# Exploring a minibinder for a PUA-like RNA-binding domain

The target is the rRNA small subunit methyltransferase F RNA-binding PUA-like domain-containing protein from Thermodesulfobacteriota.

Target sequence: MPKKKQVKKIHKEAKWPRVTSFEERDEVLSFWEERFGIPKNAFSGYLLLSTSKNYWLFVEPPEIKPLQGLKVQTVGLLFTRRVSRWLKPTSTALQRFGHLATKNIIDLTPAELDRLRREKKISFSAQIEEGYVILRCEQKVWGCGLYAKESLISFLP

Starting binder sequence: QEVEVLREGGLVIVIERPGGIVTITVQPSAEVFPDPIAREANRIRVRADEPDAAAALEKLRRFSEELVAKIRQ

Here is the predicted structure of the unmutated complex.
């Protein structure tokens, strides 16, 4: 009888949504401001919550404590993720707030967008600093990409 | 019944049961919170095993009703 190795699934217990400290909030919002030019006050109406490596925008409730003990999958708008030592904007957040951006936007033709979506990675040359970028086509923000080493990588959903 | 949608108390509640895992999503309705970004930023989704689903729903309902009451004043 073949022995199935029961890999104990890493069960992420429903984590307490945690209100970020002032310092964490400032770090995350500074990334958005420094990378994309979106001012921090664009987010002043939102609480920033954390679950594991994810940061969420949430309209401020009286108290989040009643969510304790639940296996929370979503608690608001998924805003930013920690990936290794980097902060990565989500495509969802860029779709909602990317119209406020003033830098690190890549405008693609429809053909380039289609190719990028099919191939996930294309050769691309731009005069911008390497890092996460906003993918825009015909004035619509589509989501997150990564520009590095003369290449553009799609993180589109 | 794989998907159930309830509209009550200014909330939209979606309960999904594929594969014996219950997923409950609660958010304010468009009538309470017309801004779609704000509605998304008030959406809560939890997972529960079937025996625990009723308790999870009650907790989410109470939390979200407090939020709706705050929005309405």
């Amino acid at each position: 009888m073949p022995k199935k190795k029961q890999v104990k699934k890493i069960h992420k217990e429903a984590k307490w949504p945690r209100v970020t400290s002032f310092e964490e909030r400032d770090e995350v919002l500074s990334f958005w401001e420094e990378r994309f030019g979106i001012p921090k006050n664009a987010f002043s109406g939102y609480l920033l919550l954390s679950t594991s490596k994810n940061y969420w925008l949430f309209v401020e409730p009286p108290e989040i404590k009643p969510l304790q003990g639940l296996k929370v999958q979503t608690v608001g708008l998924l805003f930013t993720r920690r990936v290794s030592r980097w902060l990565k904007p989500t495509s969802t957040a860029l779709q909602r707030f990317g119209h406020l951006a003033t830098k690190n936007i890549i405008d693609l033709t429809p053909a380039e967008l289609d190719r990028l979506r099919r191939e996930k990675k294309i050769s691309f040359s731009a005069q911008i600093e390497e890092g996460y970028v906003i993918l825009r086509c015909e004035q619509k923000v589509w989501g997150c990409g990564l520009y590095a080493k003369e290449s553009l990588i799609s993180f589109l959903p | 019944q794989e998907v159930e949608v309830l509209r009550e108390g200014g909330l939209v509640i979606v309960i999904e049961r594929p594969g014996g895992i219950v997923t409950i999503t609660v958010q304010p309705s468009a009538e309470v919170f017309p801004d779609p970004i704000a509605r998304e930023a008030n959406r809560i989704r939890v997972r529960a095993d079937e025996p625990d689903a009723a308790a999870a729903l009650e907790k989410l309902r109470r939390f979200s009703e407090e939020l709706v009451a705050k929005i309405r004043q």

All structures and effects described here come from computational prediction, not from measurement.

## Mutant 1

Problem: How does the starting binder respond to I37V+A41N in its first helix?

Solution: It is predicted to bind worse. V37 still touches target R96, but N41 trades alanine's contact with target Y46 and backbone hydrogen bond to target V59 for contact with target L77. Binder E40 also loses its salt bridge to target R96. Asparagine may be too large and polar here.

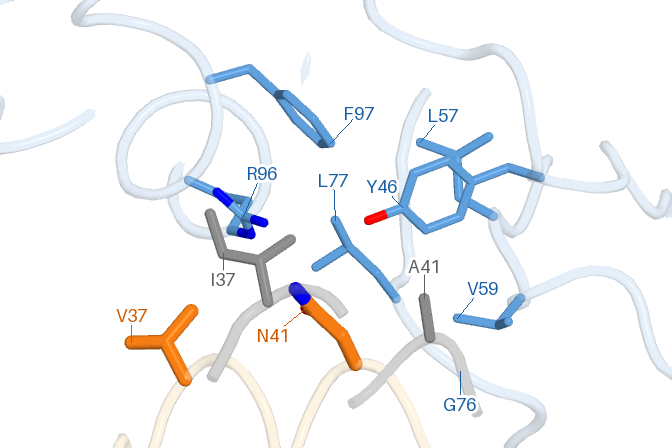
I37V+A41N near target Y46, V59, L77 and R96, with old side chains gray, new ones orange and target residues blue. Here and below, any dashes link polar atoms that lie close in one sampled model; only those that persist from model to model count as bonds in the text.

## Mutant 2

Problem: What about I37L+A41S at the same positions?

Solution: The pair is predicted to be tolerated, and the starting design stays. L37 touches target F97 as well as R96. Serine, nearly as small as alanine, preserves the contact with target Y46 and the backbone bond to target V59.

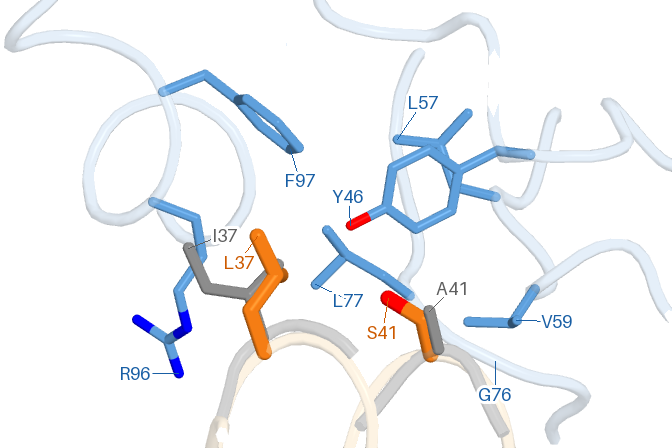
I37L+A41S beside target Y46, V59, R96 and F97.

## Mutant 3

Problem: What follows from R45Q+V46L+F63W, in the binder's fourth strand and second helix?

Solution: The calculation strongly disfavors it. Q45 keeps its backbone bonds to target Q73 and T74 but stops packing against them. L46 only grazes target L70, K71 and V72, where valine fitted closely, and binder R47 loses its backbone bond to target K71. W63 stays against target F58. The larger residues may disturb the strand pairing.

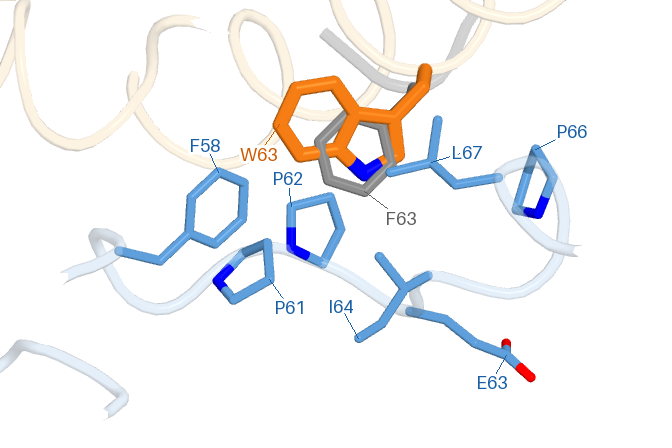
F63W among target F58, P61, I64 and L67.

## Mutant 4

Problem: Can the first helix and fourth strand take the aromatic rings of E40Y+V46F?

Solution: Predicted binding is much worse. Y40 reaches target T92, but a neutral ring cannot replace glutamate's salt bridge to target R96. F46 keeps target L70 while losing K71 and V72. Either change could be responsible.

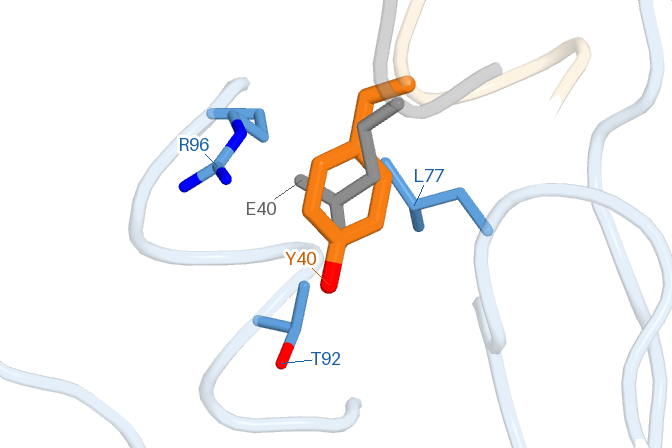
E40Y beside target L77, T92 and R96.

## Mutant 5

Problem: How does A41F+L60M+K70D, spanning both binder helices, fare?

Solution: It is disfavored by the calculation. F41 adds contacts with target L57, L77 and F97, but M60 loosens leucine's hold on target L70. D70 loses lysine's faint contact with the target loop at E60 to P62, whose acidic side chain might repel it. Added contacts at one site do not guarantee a better design.

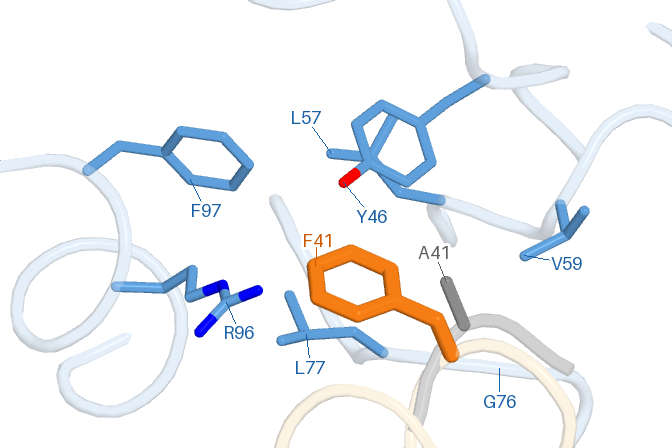
A41F among target Y46, L57, L77 and F97.

## Mutant 6

Problem: What does R43H+R45M+F63A do, changing the loop before the fourth strand, that strand and the second helix?

Solution: It is predicted to be very damaging. H43 gains packing on target T74 while M45 loses it, and their backbone bonds survive. A63 cannot reach target F58, P61 or L67 as phenylalanine did, and binder K59 and L60 leave target L70. The vacated hydrophobic patch is a plausible cause.

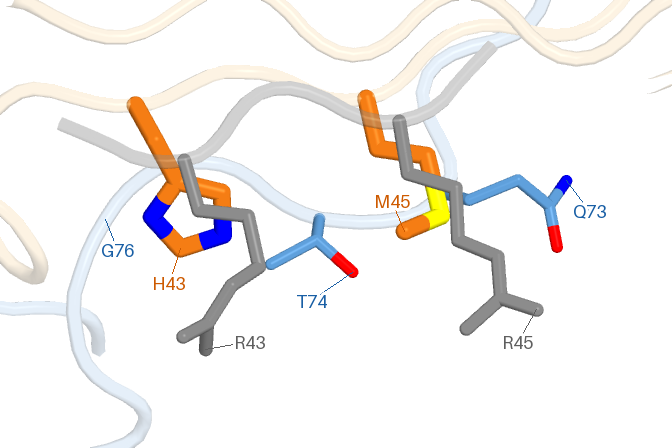
R43H+R45M along target Q73, T74 and G76.

## Mutant 7

Problem: What is the effect of E40P+I44M+L60F, across both helices and the fourth strand?

Solution: This mutant is predicted to bind far worse. Proline, which is uncharged and strains helices, removes the salt bridge to target R96. M44 swaps target F58 for V75, and F60 leaves target L70. Several anchors change together, so the blame cannot be assigned.

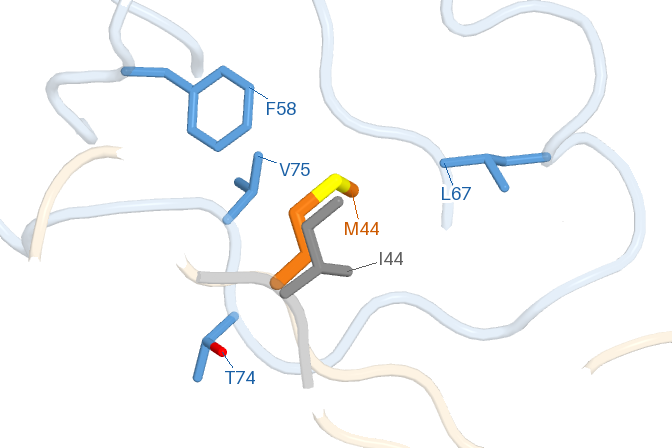
I44M near target F58, L67 and V75.

## Mutant 8

Problem: How do the helices respond to A41P+L60S+F63S?

Solution: The predicted damage is large. The binder shifts on the target, and although P41 retains target Y46 and V59, S60 loses target L70 and S63 loses target F58, P61 and L67. Small polar serines are probably poor cover for this hydrophobic surface.

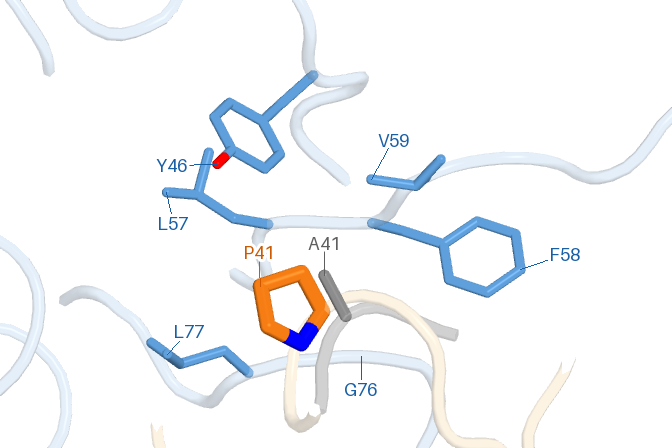
A41P beside target Y46, V59 and L77.

## Mutant 9

Problem: What happens with R43L+K59R, in the loop before the fourth strand and in the second helix?

Solution: The pair is predicted to be advantageous and is carried forward as the best design so far. L43 keeps the backbone bond to target G76 and adds packing on target T74. R59 still touches target L70, and its longer side chain also donates hydrogen bonds to the backbone of target P66 and Q68. Either gain could matter.

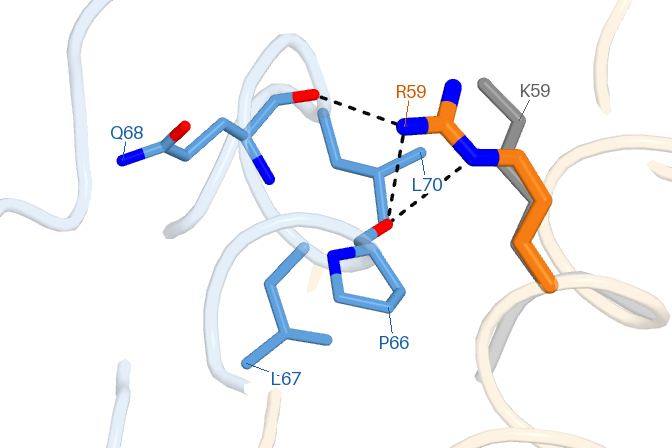
K59R beside target P66, Q68 and L70.

## Mutant 10

Problem: How does this design take V46I+F63W+L67G, in the fourth strand and second helix?

Solution: The calculation strongly disfavors it and finds no reliable binding arrangement. Previously, V46 lay against target L70 to V72, F63 against target F58, I64 and L67, and binder L67 against target P62. Crowding or a glycine-weakened helix might be at fault, but there are no dependable new contacts to check.

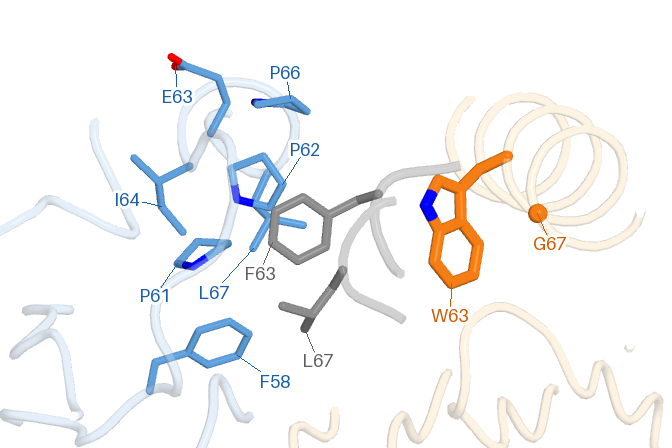
F63W+L67G laid onto the earlier design's pose, near target F58, P62, I64 and L67.

## Mutant 11

Problem: What comes of E40D+D49E+K70V, in the first helix, fourth strand and second helix?

Solution: The mutant is predicted to bind worse. D40 keeps the salt bridge to target R96, and V70 settles against target P62. However, E49 loses aspartate's salt bridge to target K71, and binder I44 loses target L67. Preserving a charge does not necessarily preserve its pairing.

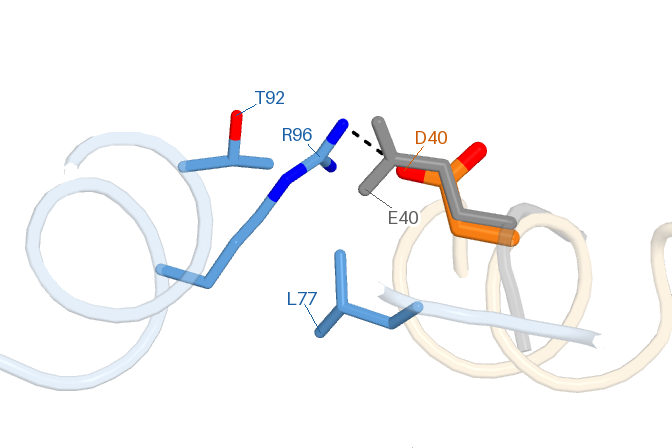
E40D beside target L77 and R96.

## Mutant 12

Problem: What does N42S+E65A+E66R do in the two helices?

Solution: The calculation favors it, and it becomes the best design so far. E66 hardly reached target P62, whereas R66 packs on target P62 and E63 and forms a salt bridge with the latter. S42 gives up asparagine's contact with target V59, and position 65 stays clear of the target. Better charge matching is a likely explanation, though it is not isolated.

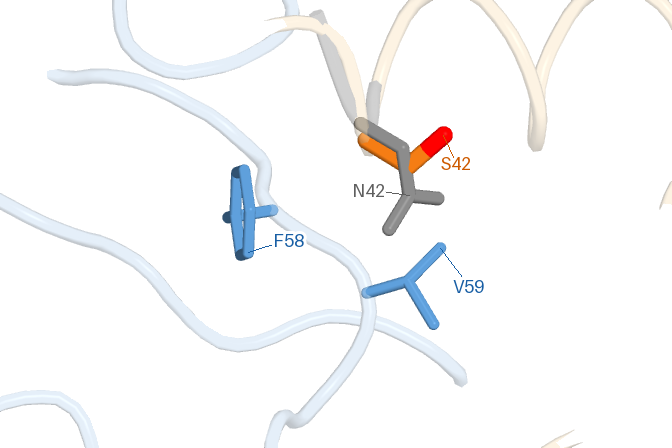
N42S near target F58 and V59.

## Mutant 13

Problem: How does F33Y+L43T, in two binder loops, compare with that design?

Solution: It is predicted to bind much worse. Y33 keeps target V59 and adds a hydrogen bond to the backbone of target E60, but T43 loses leucine's packing on target T74. The binder shifts, and its R45 loses side-chain contact with target T74 too. Threonine may be too short to brace this spot.

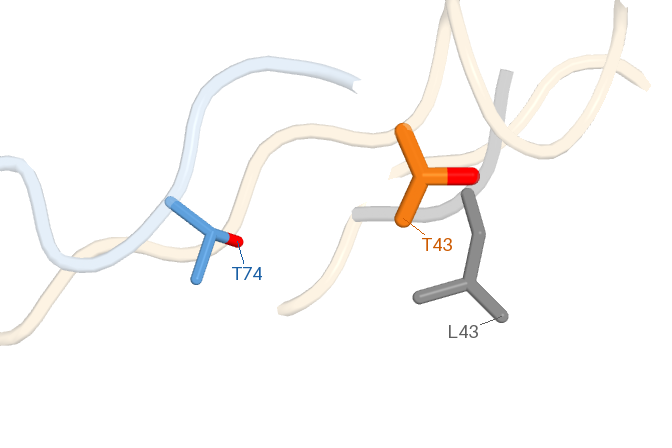
L43T beside target T74.

## Mutant 14

Problem: What is the result of I37E+L43A+L67K, in both helices and the loop before the fourth strand?

Solution: The combination is predicted to be highly damaging. E37 gains a salt bridge to target R96, but A43 loses target T74, and charged K67 abandons the nonpolar target F58 and P61. The binder shifts again, consistent with a need for reach at position 43.

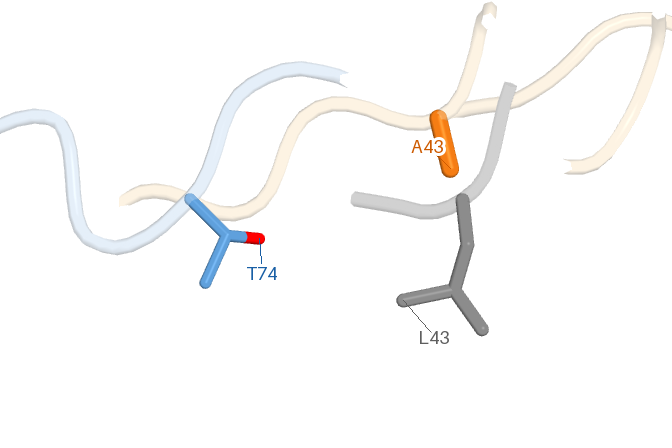
L43A beside target T74.

## Mutant 15

Problem: How does the helical set A38L+E40R+R66K fare?

Solution: It is disfavored by the calculation. L38 packs more closely on target V59, but R40 puts a positive charge near target R96 where glutamate formed a salt bridge. K66 also loses arginine's salt bridge to target E63. Poorer electrostatics probably outweigh the added packing.

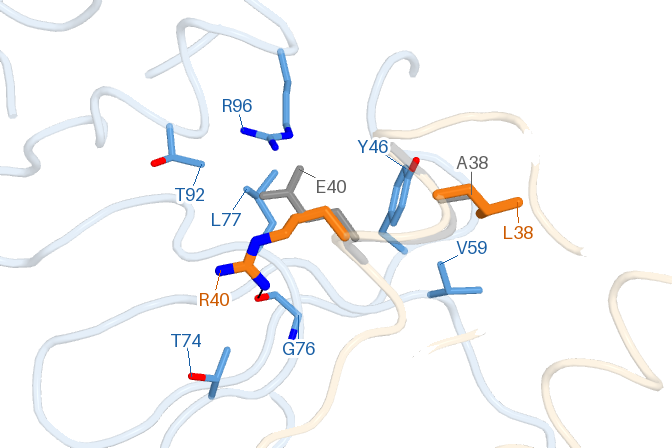
A38L+E40R near target Y46, V59, L77 and R96.

## Mutant 16

Problem: What follows from V46S+A56E+K70R, in the fourth strand and second helix?

Solution: Predicted binding is far worse. S46 and E56 hydrogen-bond to the backbone of target K71, but valine's packing on target L70 to V72 disappears. R70 touches target P61 and P62 without lysine's bond to the backbone of target E60. New polar contacts seem a poor substitute for valine's fit.

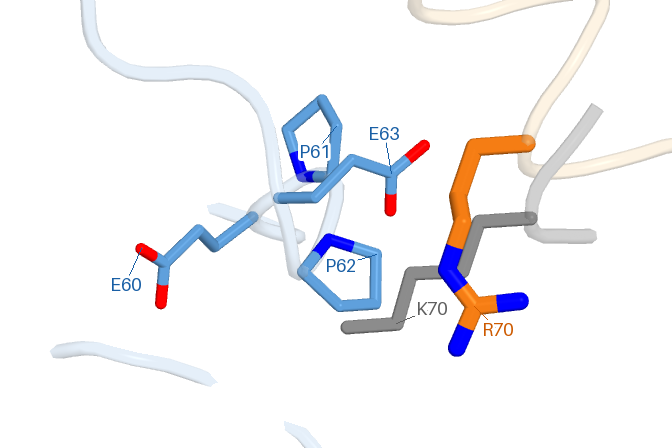
K70R beside target E60, P61 and P62.

## Mutant 17

Problem: What does F33L+A55E+R59K, in a loop and the second helix, do?

Solution: The set is predicted to be tolerated, and mutant 12 remains the best design so far. L33 loses target V59, position 55 still has no lasting contact, and K59 keeps target L70 but drops the bonds to target P66 and Q68. The contacts do not explain why these losses cost so little.

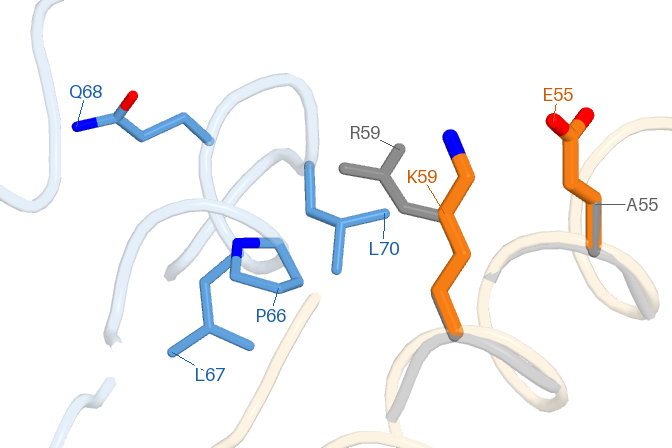
A55E+R59K, with target P66, Q68 and L70.

## Mutant 18

Problem: And S29P+A38Q+R59K, in a loop and both helices?

Solution: This mutant is predicted to bind worse. Position 29 stays away from the target, Q38 packs on target Y46 and V59, which alanine only brushed, and K59 again lacks arginine's hydrogen bonds. Since mutant 17 tolerated R59K, the proline or glutamine may contribute, though the contacts do not show how.

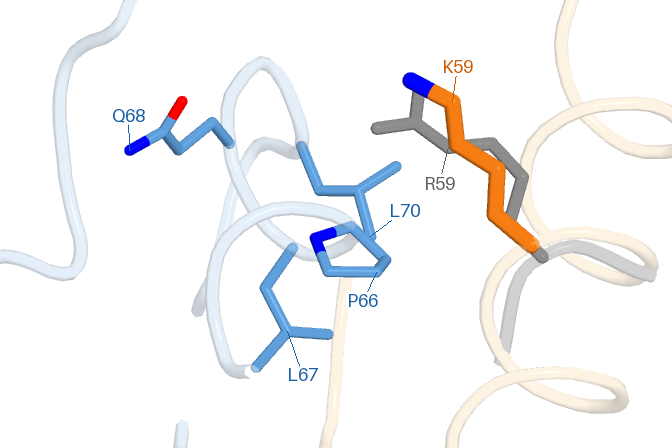
R59K beside target P66, Q68 and L70.

## Mutant 19

Problem: How does F33Y+R45K, in a loop and the fourth strand, compare?

Solution: The calculation finds little change, and neither mutation is kept. Y33 still touches target V59. K45 loses arginine's side-chain hydrogen bond to target T74 but preserves the packing and backbone pairing with target Q73 and T74. Tolerance of F33Y here points toward L43T as the trouble in mutant 13.

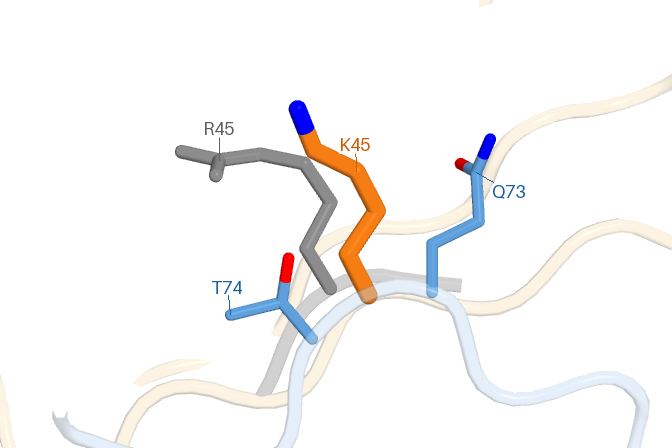
R45K along target Q73 and T74.

## The resulting design

The best design overall is mutant 12, carrying N42S+R43L+K59R+E65A+E66R. It is predicted to bind far better than the starting design, with a confidently modelled interface.

Final binder sequence: QEVEVLREGGLVIVIERPGGIVTITVQPSAEVFPDPIAREASLIRVRADEPDAAAALERLRRFSARLVAKIRQ

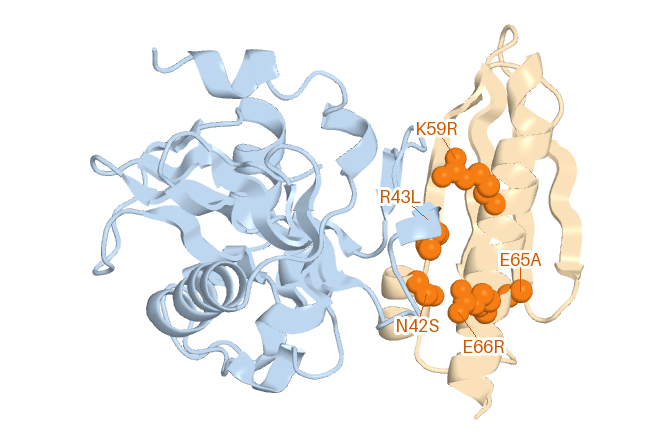
The final complex, with the target pale blue, the binder pale orange and side chains that differ from the start as orange spheres.

## What this target wants

Because mutations always came in groups, preferences at single positions are inferences. The predictions favor a binder whose residues 43 to 47 pair backbone to backbone with target K71 to G76. Along this stretch they favor leucine at 43 and a long arginine or lysine at 45, both against target T74, and compact valine at 46 against target L70 to V72.

They also favor hydrophobic cover for target F58, P61, L67 and L70, supplied by binder I44, L60, F63 and L67. In the first helix, a small alanine or serine suits position 41 beside target Y46 and V59, and isoleucine or leucine suits 37.

Around this core, the favored charges complement the target: binder E40 faces target R96, and binder R66 faces target E63. Arginine at 59 adds hydrogen bonds to the target backbone, though lysine can be tolerated, and position 33 accepts tyrosine or leucine.

The predictions discourage short side chains at 43, replacing V46 or F63, larger residues at 41, polar substitutes for the second helix's hydrophobic residues, and losing the negative charge at 40. New contacts at the edges generally fail to make up for disturbing this core.